# Reading a nanobody interface, change by change

The target is an archaeal MIP18 family-like domain-containing protein.

Target sequence: MPTEKEVIAALKQIIDPHSNISVYEMGLISELKVSKSSVSLTFRPTSQFCPLGVQLAHNIQRRLKQLKGTEKADVKVIGHVHEQMINKSLSEV

Starting nanobody binder, numbered sequentially along its chain: EVQLVESGGGLVQAGGSLRLFCAASGFTFSYYSDSWLRQAPGKRREWVALIDDDGSTKYADSVKDRFTISRDNAKNTVSLQMNSLKPEDTAIYFCARFVIYIGGELVPARYYWGQGTQVTVSS

The predicted pose of the binder on its target:
């Protein structure tokens, strides 16, 4: 199963290209929960309009699913004008 | 050849009403979120109103209760009804379509933009 340490290490590798700092170190991640085979978190993009926020959210989800023992990665986006559509896209297989 | 074309802009007196239209063409099957944004001279482009794929709507606080966004899927148009207009509503209004699916497949998210239509509200 994934550990919180492994999850945080993965998030530190996902770089916001505007700041060149990871999504974790920028404080864009909240409500991180790690369980037996799943990870959930909330991601707040730096801009309410930015299409890159969508790509970052999907990259986060993909990276977390790649961690050994992780079957489900729930990424919720807040603070984007299109968050409803983005969250729908993150929930589809 | 994806296109969004705005129309319906013009000059109107304060307190008046205006209806903007955005005609969309060239899109394949997908779901998307449509919005209106505006840019006043010397200011950053700001979000005004949004209508999501399921028809739910959101508005900027500055236009709430005065503006109404709607969509006609049969005509492939999005409209913005603007009531109780104020001089501070003067701007170029852009319609935008936010797309993350084309043909049922996830694509890099992007906006498609119209060229804009001028709205001028005189006092």

All structures and outcomes here are computed predictions, with no binding measurements behind them.

## Step 1: Y31F, S56N and P108T

Binder Tyr31, in CDR1, lies against target Met85 and Lys88. Ser56, in CDR2, hydrogen-bonds to target Gln84, and Pro108, in CDR3, grazes target Gln55.

The variant scores above the start and becomes the parent sequence. Phe31 additionally reaches target Ser89 and Glu92, Asn56 loses the hydrogen bond, and Thr108 stays peripheral. Binder Asp54 gains a salt bridge to target Lys88. Fuller coverage of this target helix may explain the gain, but no single change can be credited.

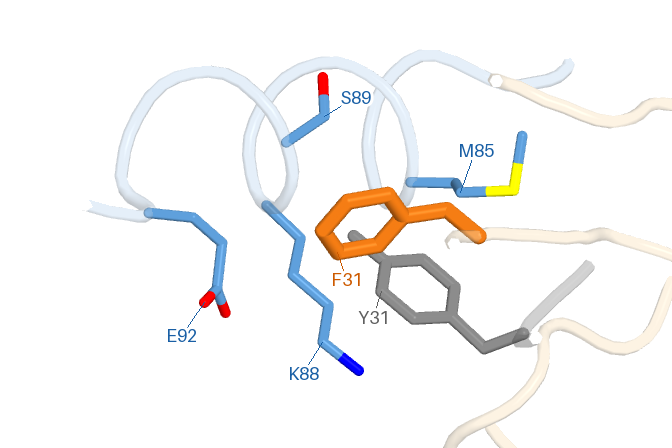
Y31F beside target Met85, Lys88, Ser89 and Glu92, with the old side chain gray, the new one orange and target residues blue. Throughout, dashed lines are the polar contacts of just the one model drawn; the text goes by what most predictions agree on, which may be fewer bonds.

## Step 2: I100L

Ile100, in CDR3, nestles among target Val54, Met85, Ile86 and Ser89.

The modelled interaction gets weaker, and Ile100 stays. Leucine keeps only target Val54 and Met85. The two side chains are the same size and similarly hydrophobic, so the branch position probably matters.

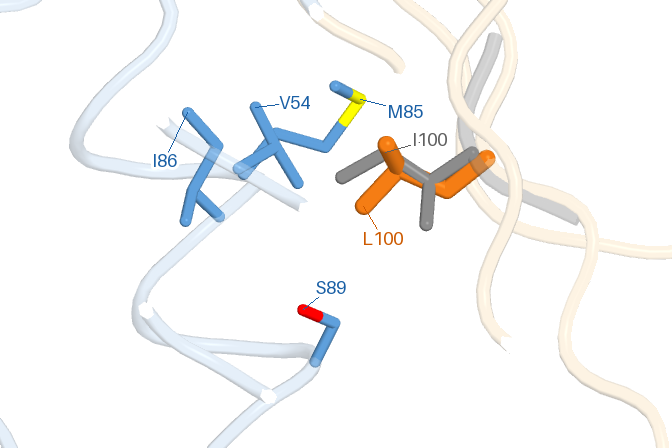
I100L with target Val54, Met85, Ile86 and Ser89.

## Step 3: D54Y and F98Y

Asp54, in CDR2, pairs with target Lys88. Phe98, in CDR3, sits among target Pro51, Val54, His80, His82 and Met85.

The calculation strongly disfavors the pair, which is dropped. The binder cannot be placed reliably, leaving no contacts to interpret. Losing a salt bridge or burying a hydroxyl could each be costly.

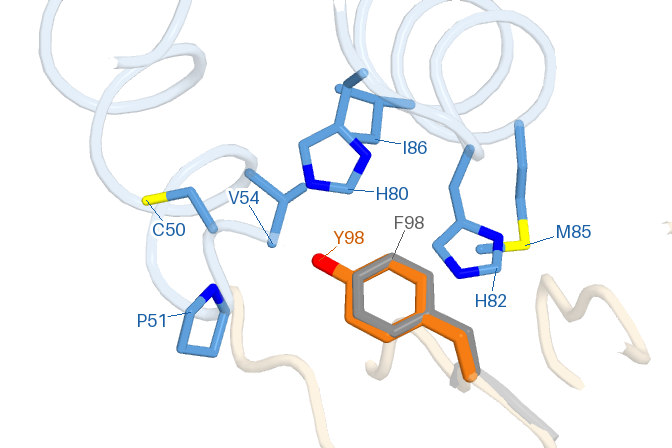
F98Y amid target residues including Pro51, Val54, His82 and Met85.

## Step 4: D52N and F98T

Asp52, in CDR2, only skims target Gln84, while binder Phe98 spans the surface from target Pro51 to Met85.

This variant scores far below the parent sequence and is discarded. Again, no dependable binding geometry emerges. Threonine probably cannot fill the aromatic ring's space, although D52N may contribute.

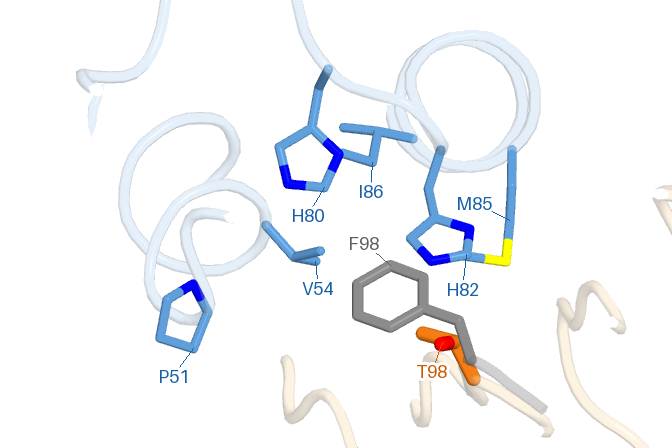
F98T with target Pro51, Val54, His80, His82, Met85 and Ile86.

## Step 5: E105P

Glu105, in CDR3, makes glancing contact with target Arg62.

The change is predicted to be harmless but offers no clear gain, so it is not kept. The Pro105 backbone hydrogen-bonds to target Arg62, and binder Tyr111 regains a hydrogen bond to target His82 lost in step 1. The glutamate side chain appears dispensable here.

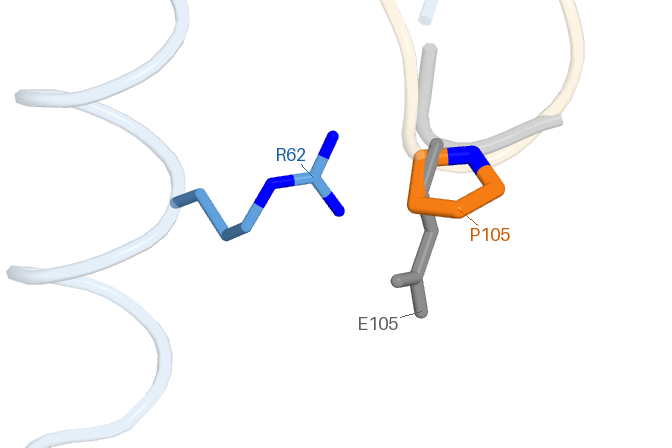
E105P beside target Arg62.

## Step 6: A109W

Ala109, in CDR3, rests its methyl group on target Pro51 and Val54.

Tryptophan is predicted to be harmful, and alanine stays. Trp109 retains only target Pro51. Binder Phe98 loses target His80, and binder Tyr111 loses its hydrogen bond to the backbone of target Phe49. The large ring seems to displace its neighbors.

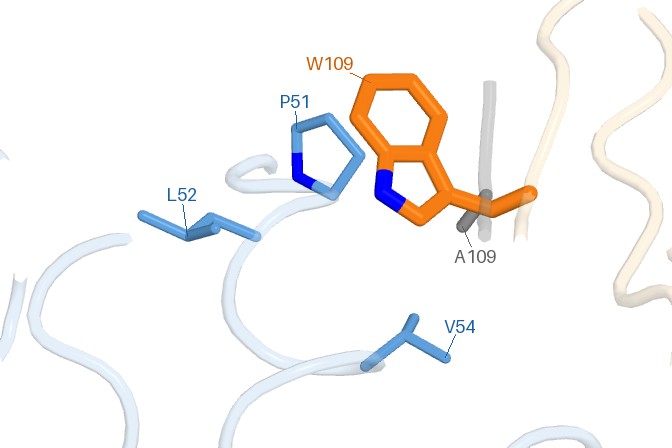
A109W with target Pro51, Leu52 and Val54.

## Step 7: Y32K, I100L and I102V

Tyr32, in CDR1, brushes target Met85. In CDR3, Ile100 contacts target Val54, Met85, Ile86 and Ser89, while Ile102 grazes target His58 and Ser89.

The combination scores below the parent sequence and is set aside. Val102 settles against target His58 and Lys32 stays marginal, but Leu100 holds only target Val54. Binder Asp53 also loses its salt bridge to target Lys88. Given step 2, leucine is a likely contributor.

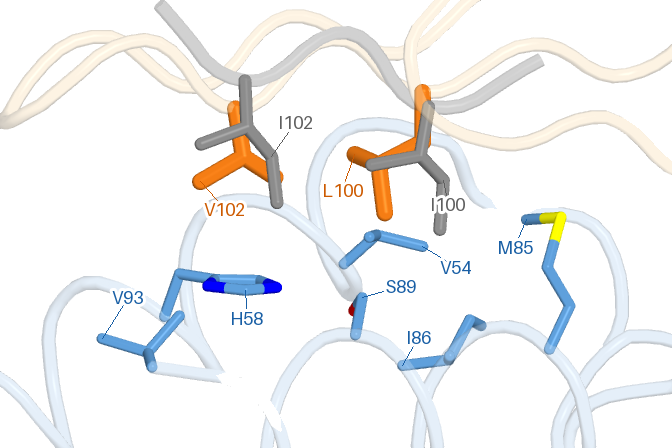
I100L and I102V with target Val54, His58, Met85, Ile86, Ser89 and Val93.

## Step 8: D53M and R110S

Asp53, in CDR2, forms a salt bridge with target Lys88. Arg110, in CDR3, hardly reaches target Pro51.

The modelled interaction is essentially unchanged, and the parent sequence stands. Met53 lies along target Lys88, and Ser110 remains peripheral. Nonpolar contact with the lysine's carbon chain may offset the lost charge pair, especially as binder Asp54 still supplies one.

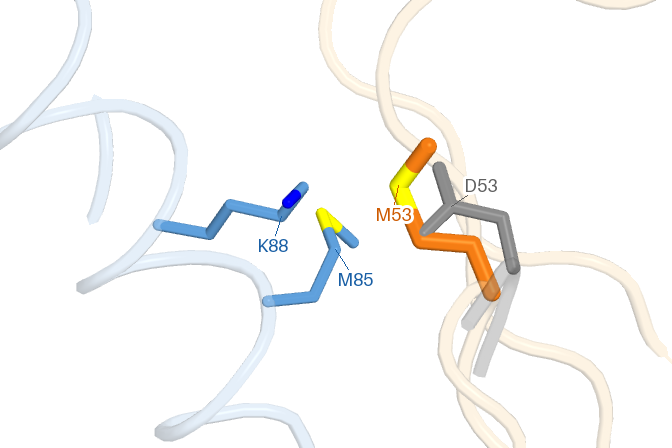
D53M beside target Met85 and Lys88.

## Step 9: S33I and L50E

Ser33, in CDR1, hydrogen-bonds to target His82 and touches Met85. Leu50, in CDR2, covers target Val81.

The calculation disfavors this pair, so neither is kept. Ile33 touches the same residues but cannot make the hydrogen bond, and Glu50 largely withdraws from target Val81. Target Phe49 loses its contact with binder Trp47 and its hydrogen bond from binder Tyr111. Both changes plausibly mismatch the surface, putting a hydrocarbon by a polar partner and a charge by a nonpolar one.

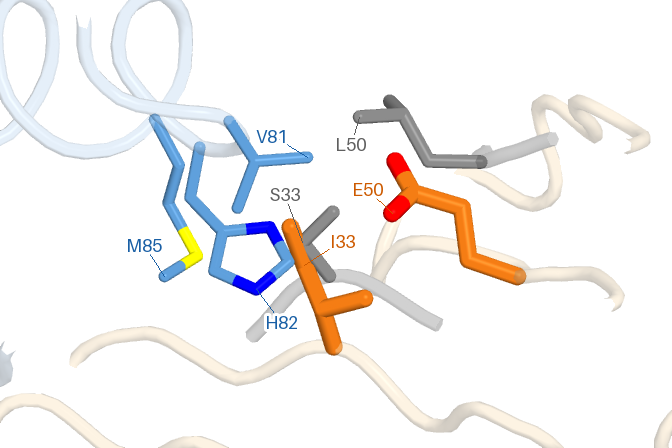
S33I and L50E with target Val81, His82 and Met85.

## Step 10: D54V and I100M

Binder Asp54 pairs with target Lys88, and binder Ile100 fits between target Val54, Met85, Ile86 and Ser89.

The modelled interaction weakens, and the changes are dropped. The new valine cannot form the salt bridge, while Met100 keeps the hydrophobic partners but misses target Ser89. Either loss could be responsible, and added contacts from binder Ile102 and Val107 apparently do not compensate.

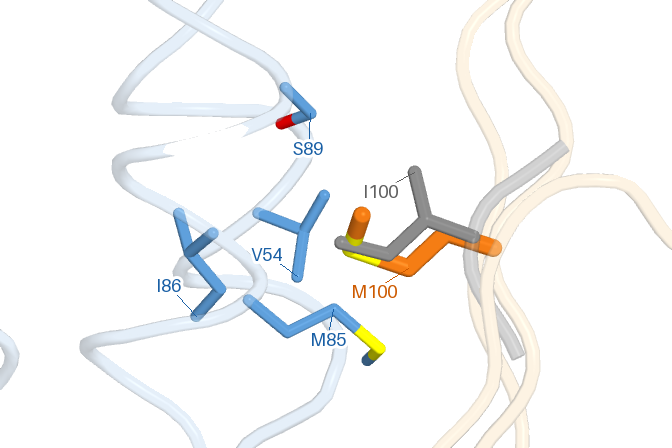
I100M among target Val54, Met85, Ile86 and Ser89.

## Step 11: K58V and A109Y

Lys58, in CDR2, lightly contacts target His80 and Val81. Binder Ala109 sits against target Pro51 and Val54.

Together the changes are predicted to be very harmful, and neither is retained. The model finds no trustworthy placement for the binder. Crowding by tyrosine would agree with step 6, but the effect of K58V cannot be separated.

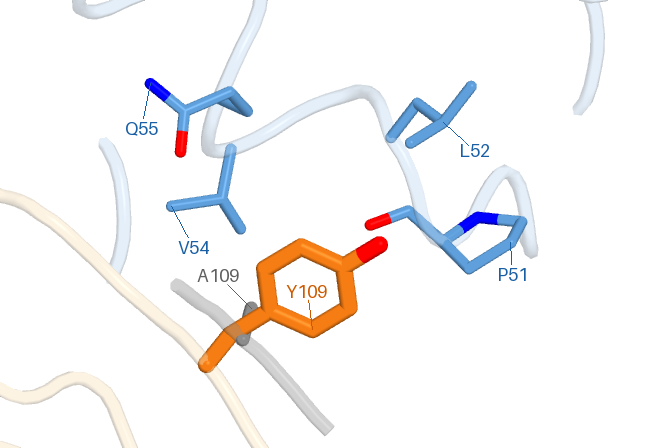
A109Y with target Pro51, Leu52, Val54 and Gln55.

## Step 12: S30R

Ser30, in CDR1, has no consistent contact with the target.

The modelled interaction gets stronger, and Arg30 joins the parent sequence. It forms a salt bridge with target Glu92, and the hydrogen bond from binder Tyr111 to target His82 returns. That bond also appears in disfavored variants, so the new charge pair is the likelier explanation. It seemingly outweighs repulsion from nearby target Lys88.

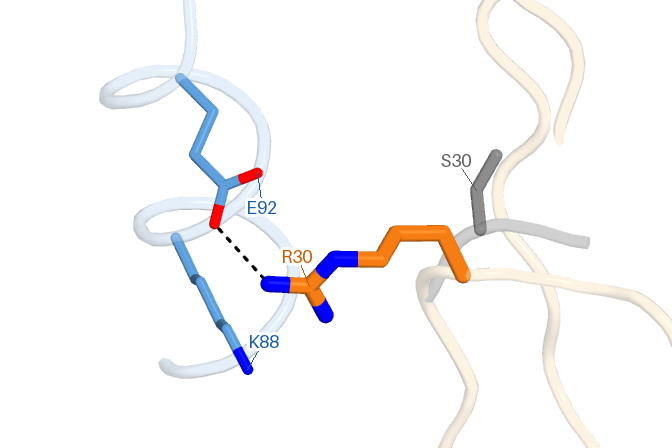
S30R beside target Lys88 and Glu92.

## Step 13: F31Y and N56H

Binder Phe31 lies across target Met85, Lys88, Ser89 and Glu92. Binder Asn56 now rests against target Gln84.

The calculation favors the pair, and both changes carry forward. The restored Tyr31 keeps the ring contacts and adds a hydrogen bond to target Glu92, while His56 stays against target Gln84. The hydroxyl is a plausible cause, though histidine may contribute. Phenylalanine therefore need not have been the useful part of step 1.

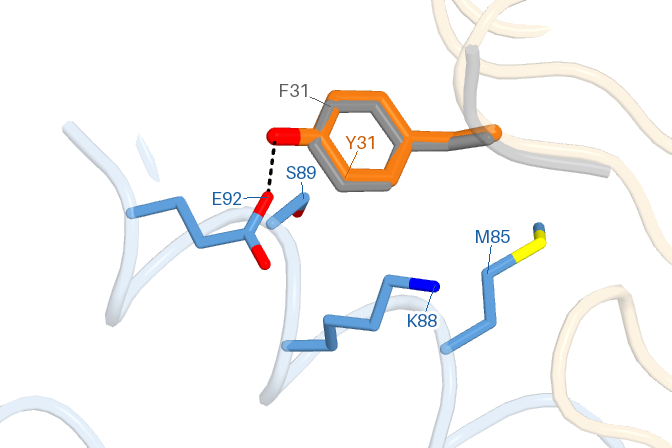
F31Y with target Met85, Lys88, Ser89 and Glu92.

## Step 14: Y31R

Binder Tyr31 covers the target helix from Met85 to Glu92, hydrogen-bonding to the latter.

Arginine scores far below tyrosine, which stays. Arg31 forms a salt bridge with target Glu92, but binder Arg30 loses its own, and the ring's contact with target Lys88 disappears. The adjacent arginines probably compete for the same carboxylate, so aromatic packing is surrendered for little return.

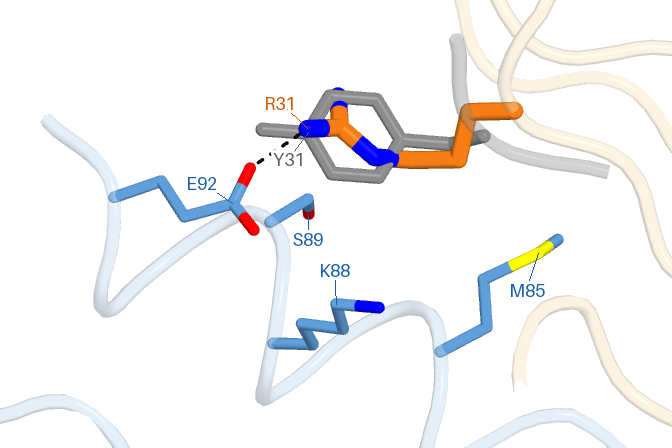
Y31R with target Met85, Lys88, Ser89 and Glu92.

## Step 15: D54W, K58A and A109T

In the binder, Asp54 pairs with target Lys88, Lys58 now hydrogen-bonds to the backbone of target Val81, and Ala109 touches target Pro51 and Val54.

The modelled interaction gets much weaker, and the variant is discarded. Trp54 spreads over target Gln84, Met85 and Lys88 without a salt bridge, Ala58 loses contact, and Thr109 keeps only target Val54. Binder Tyr111 also lets go of target Phe49. Several losses probably add up.

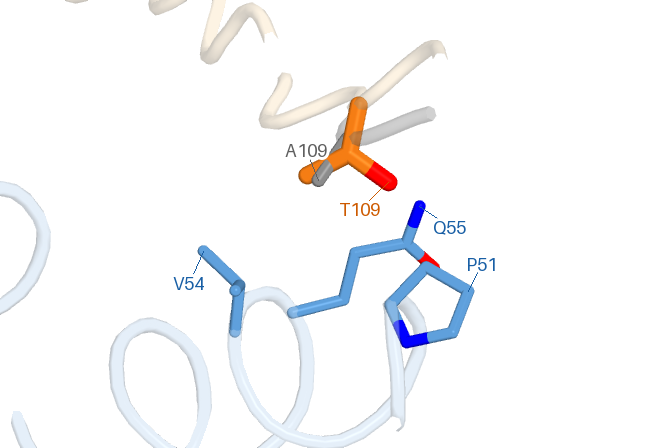
A109T beside target Pro51, Val54 and Gln55.

## Step 16: A109V

Binder Ala109, against target Pro51 and Val54, is the only residue changed.

Valine is predicted to be very harmful and is not kept. It touches the same residues, but binder Tyr111 loses packing with target Phe49, and binder Ser33 with target Met85. The site seems to have little room beyond a methyl group. Branching next to the backbone may be especially awkward, since tryptophan costs less in step 6.

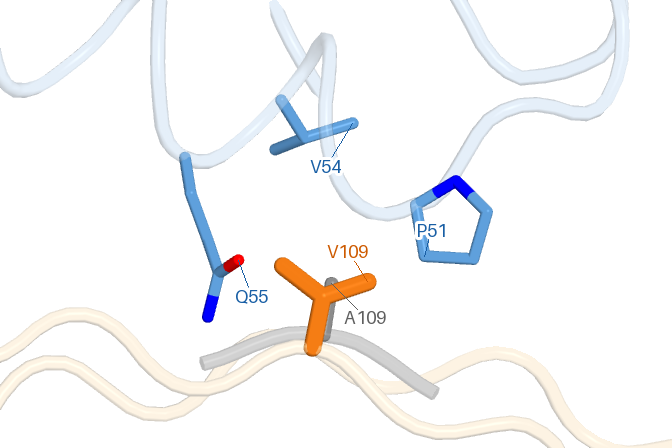
A109V beside target Pro51, Val54 and Gln55.

## Step 17: Y31F, S33A and E105D

Binder Tyr31 and Ser33 hydrogen-bond to target Glu92 and His82, respectively. Binder Glu105 now lies against target Arg62 and bonds to it through its backbone.

The variant scores below the parent sequence and is dropped. Phe31 keeps the ring contacts, Ala33 touches only target Met85, and Asp105 scarcely reaches target Arg62. All these hydrogen bonds vanish, which likely explains the decline without showing which matters most.

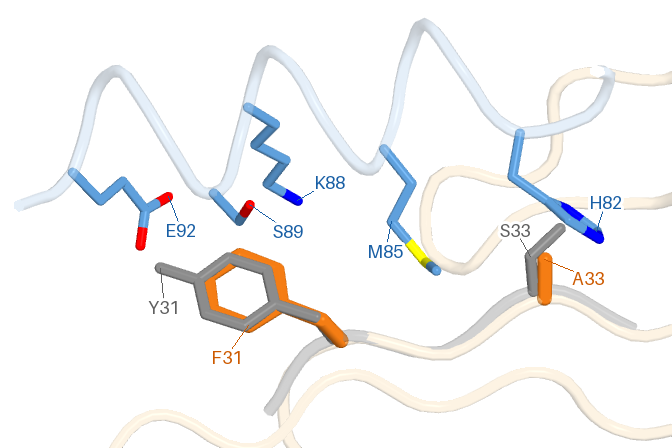
Y31F and S33A with target His82, Met85, Lys88, Ser89 and Glu92.

## Step 18: V107N

Val107, in CDR3, leans on target His58.

The calculation strongly disfavors asparagine, so valine stays. Asn107 keeps the contact and even adds a hydrogen bond to target His58, while binder Glu105 loses packing with target Arg62. These contacts do not explain so large a drop, though stripping water from the amide may be costly.

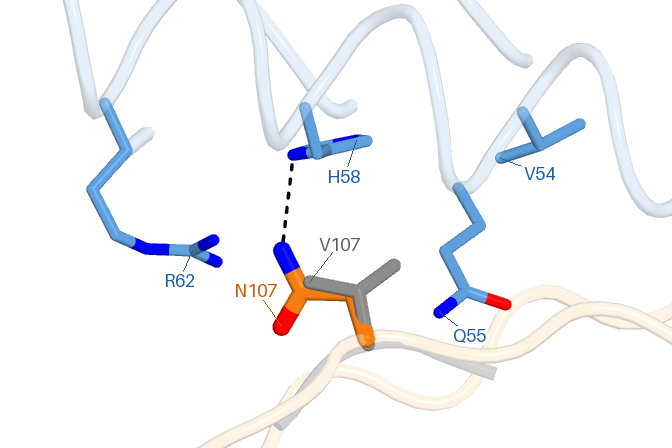
V107N with target Val54, Gln55, His58 and Arg62.

## The resulting design

The best design comes from step 13 and scores far above the start in the calculation. It carries S30R, S56H and P108T, with Tyr31 restored.

Final sequence: EVQLVESGGGLVQAGGSLRLFCAASGFTFRYYSDSWLRQAPGKRREWVALIDDDGHTKYADSVKDRFTISRDNAKNTVSLQMNSLKPEDTAIYFCARFVIYIGGELVTARYYWGQGTQVTVSS

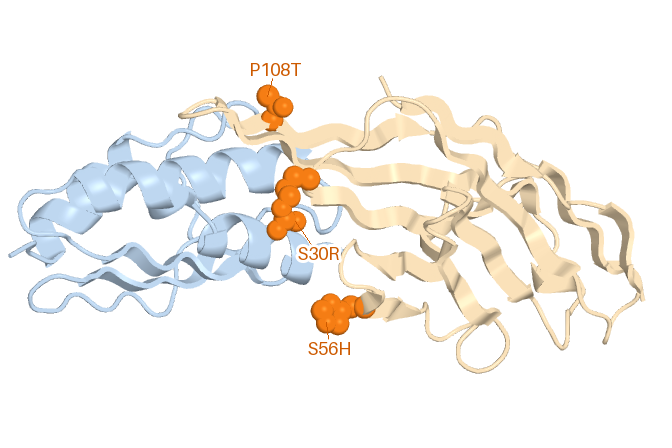
The whole final complex, with the target pale blue, the binder pale orange and side chains that differ from the start as orange spheres.

## What this target wants from a binder

The predictions favor a closely fitted hydrophobic CDR3, with Phe98, Ile100 and a small Ala109 over target Pro51, Val54, Met85 and Ile86, and nonpolar Val107 against target His58. Single changes support these choices except Phe98, which is only changed in combination. Binder Trp47 and Tyr111 cover target Phe49, and binder Leu50 covers target Val81.

Around this core, the calculation favors matched polar partners: Arg30 and aromatic Tyr31 for target Glu92 and, on evidence from combined changes, Ser33 for target His82 and Asp54 for target Lys88. Binder positions 53, 105 and 110 appear more tolerant.

The predictions argue against enlarging binder Ala109, reshaping Phe98 or Ile100, putting asparagine at 107, or trading the ring at 31 for a second arginine. A new hydrogen bond or salt bridge is not enough to predict a gain, so check what the neighboring residues lose.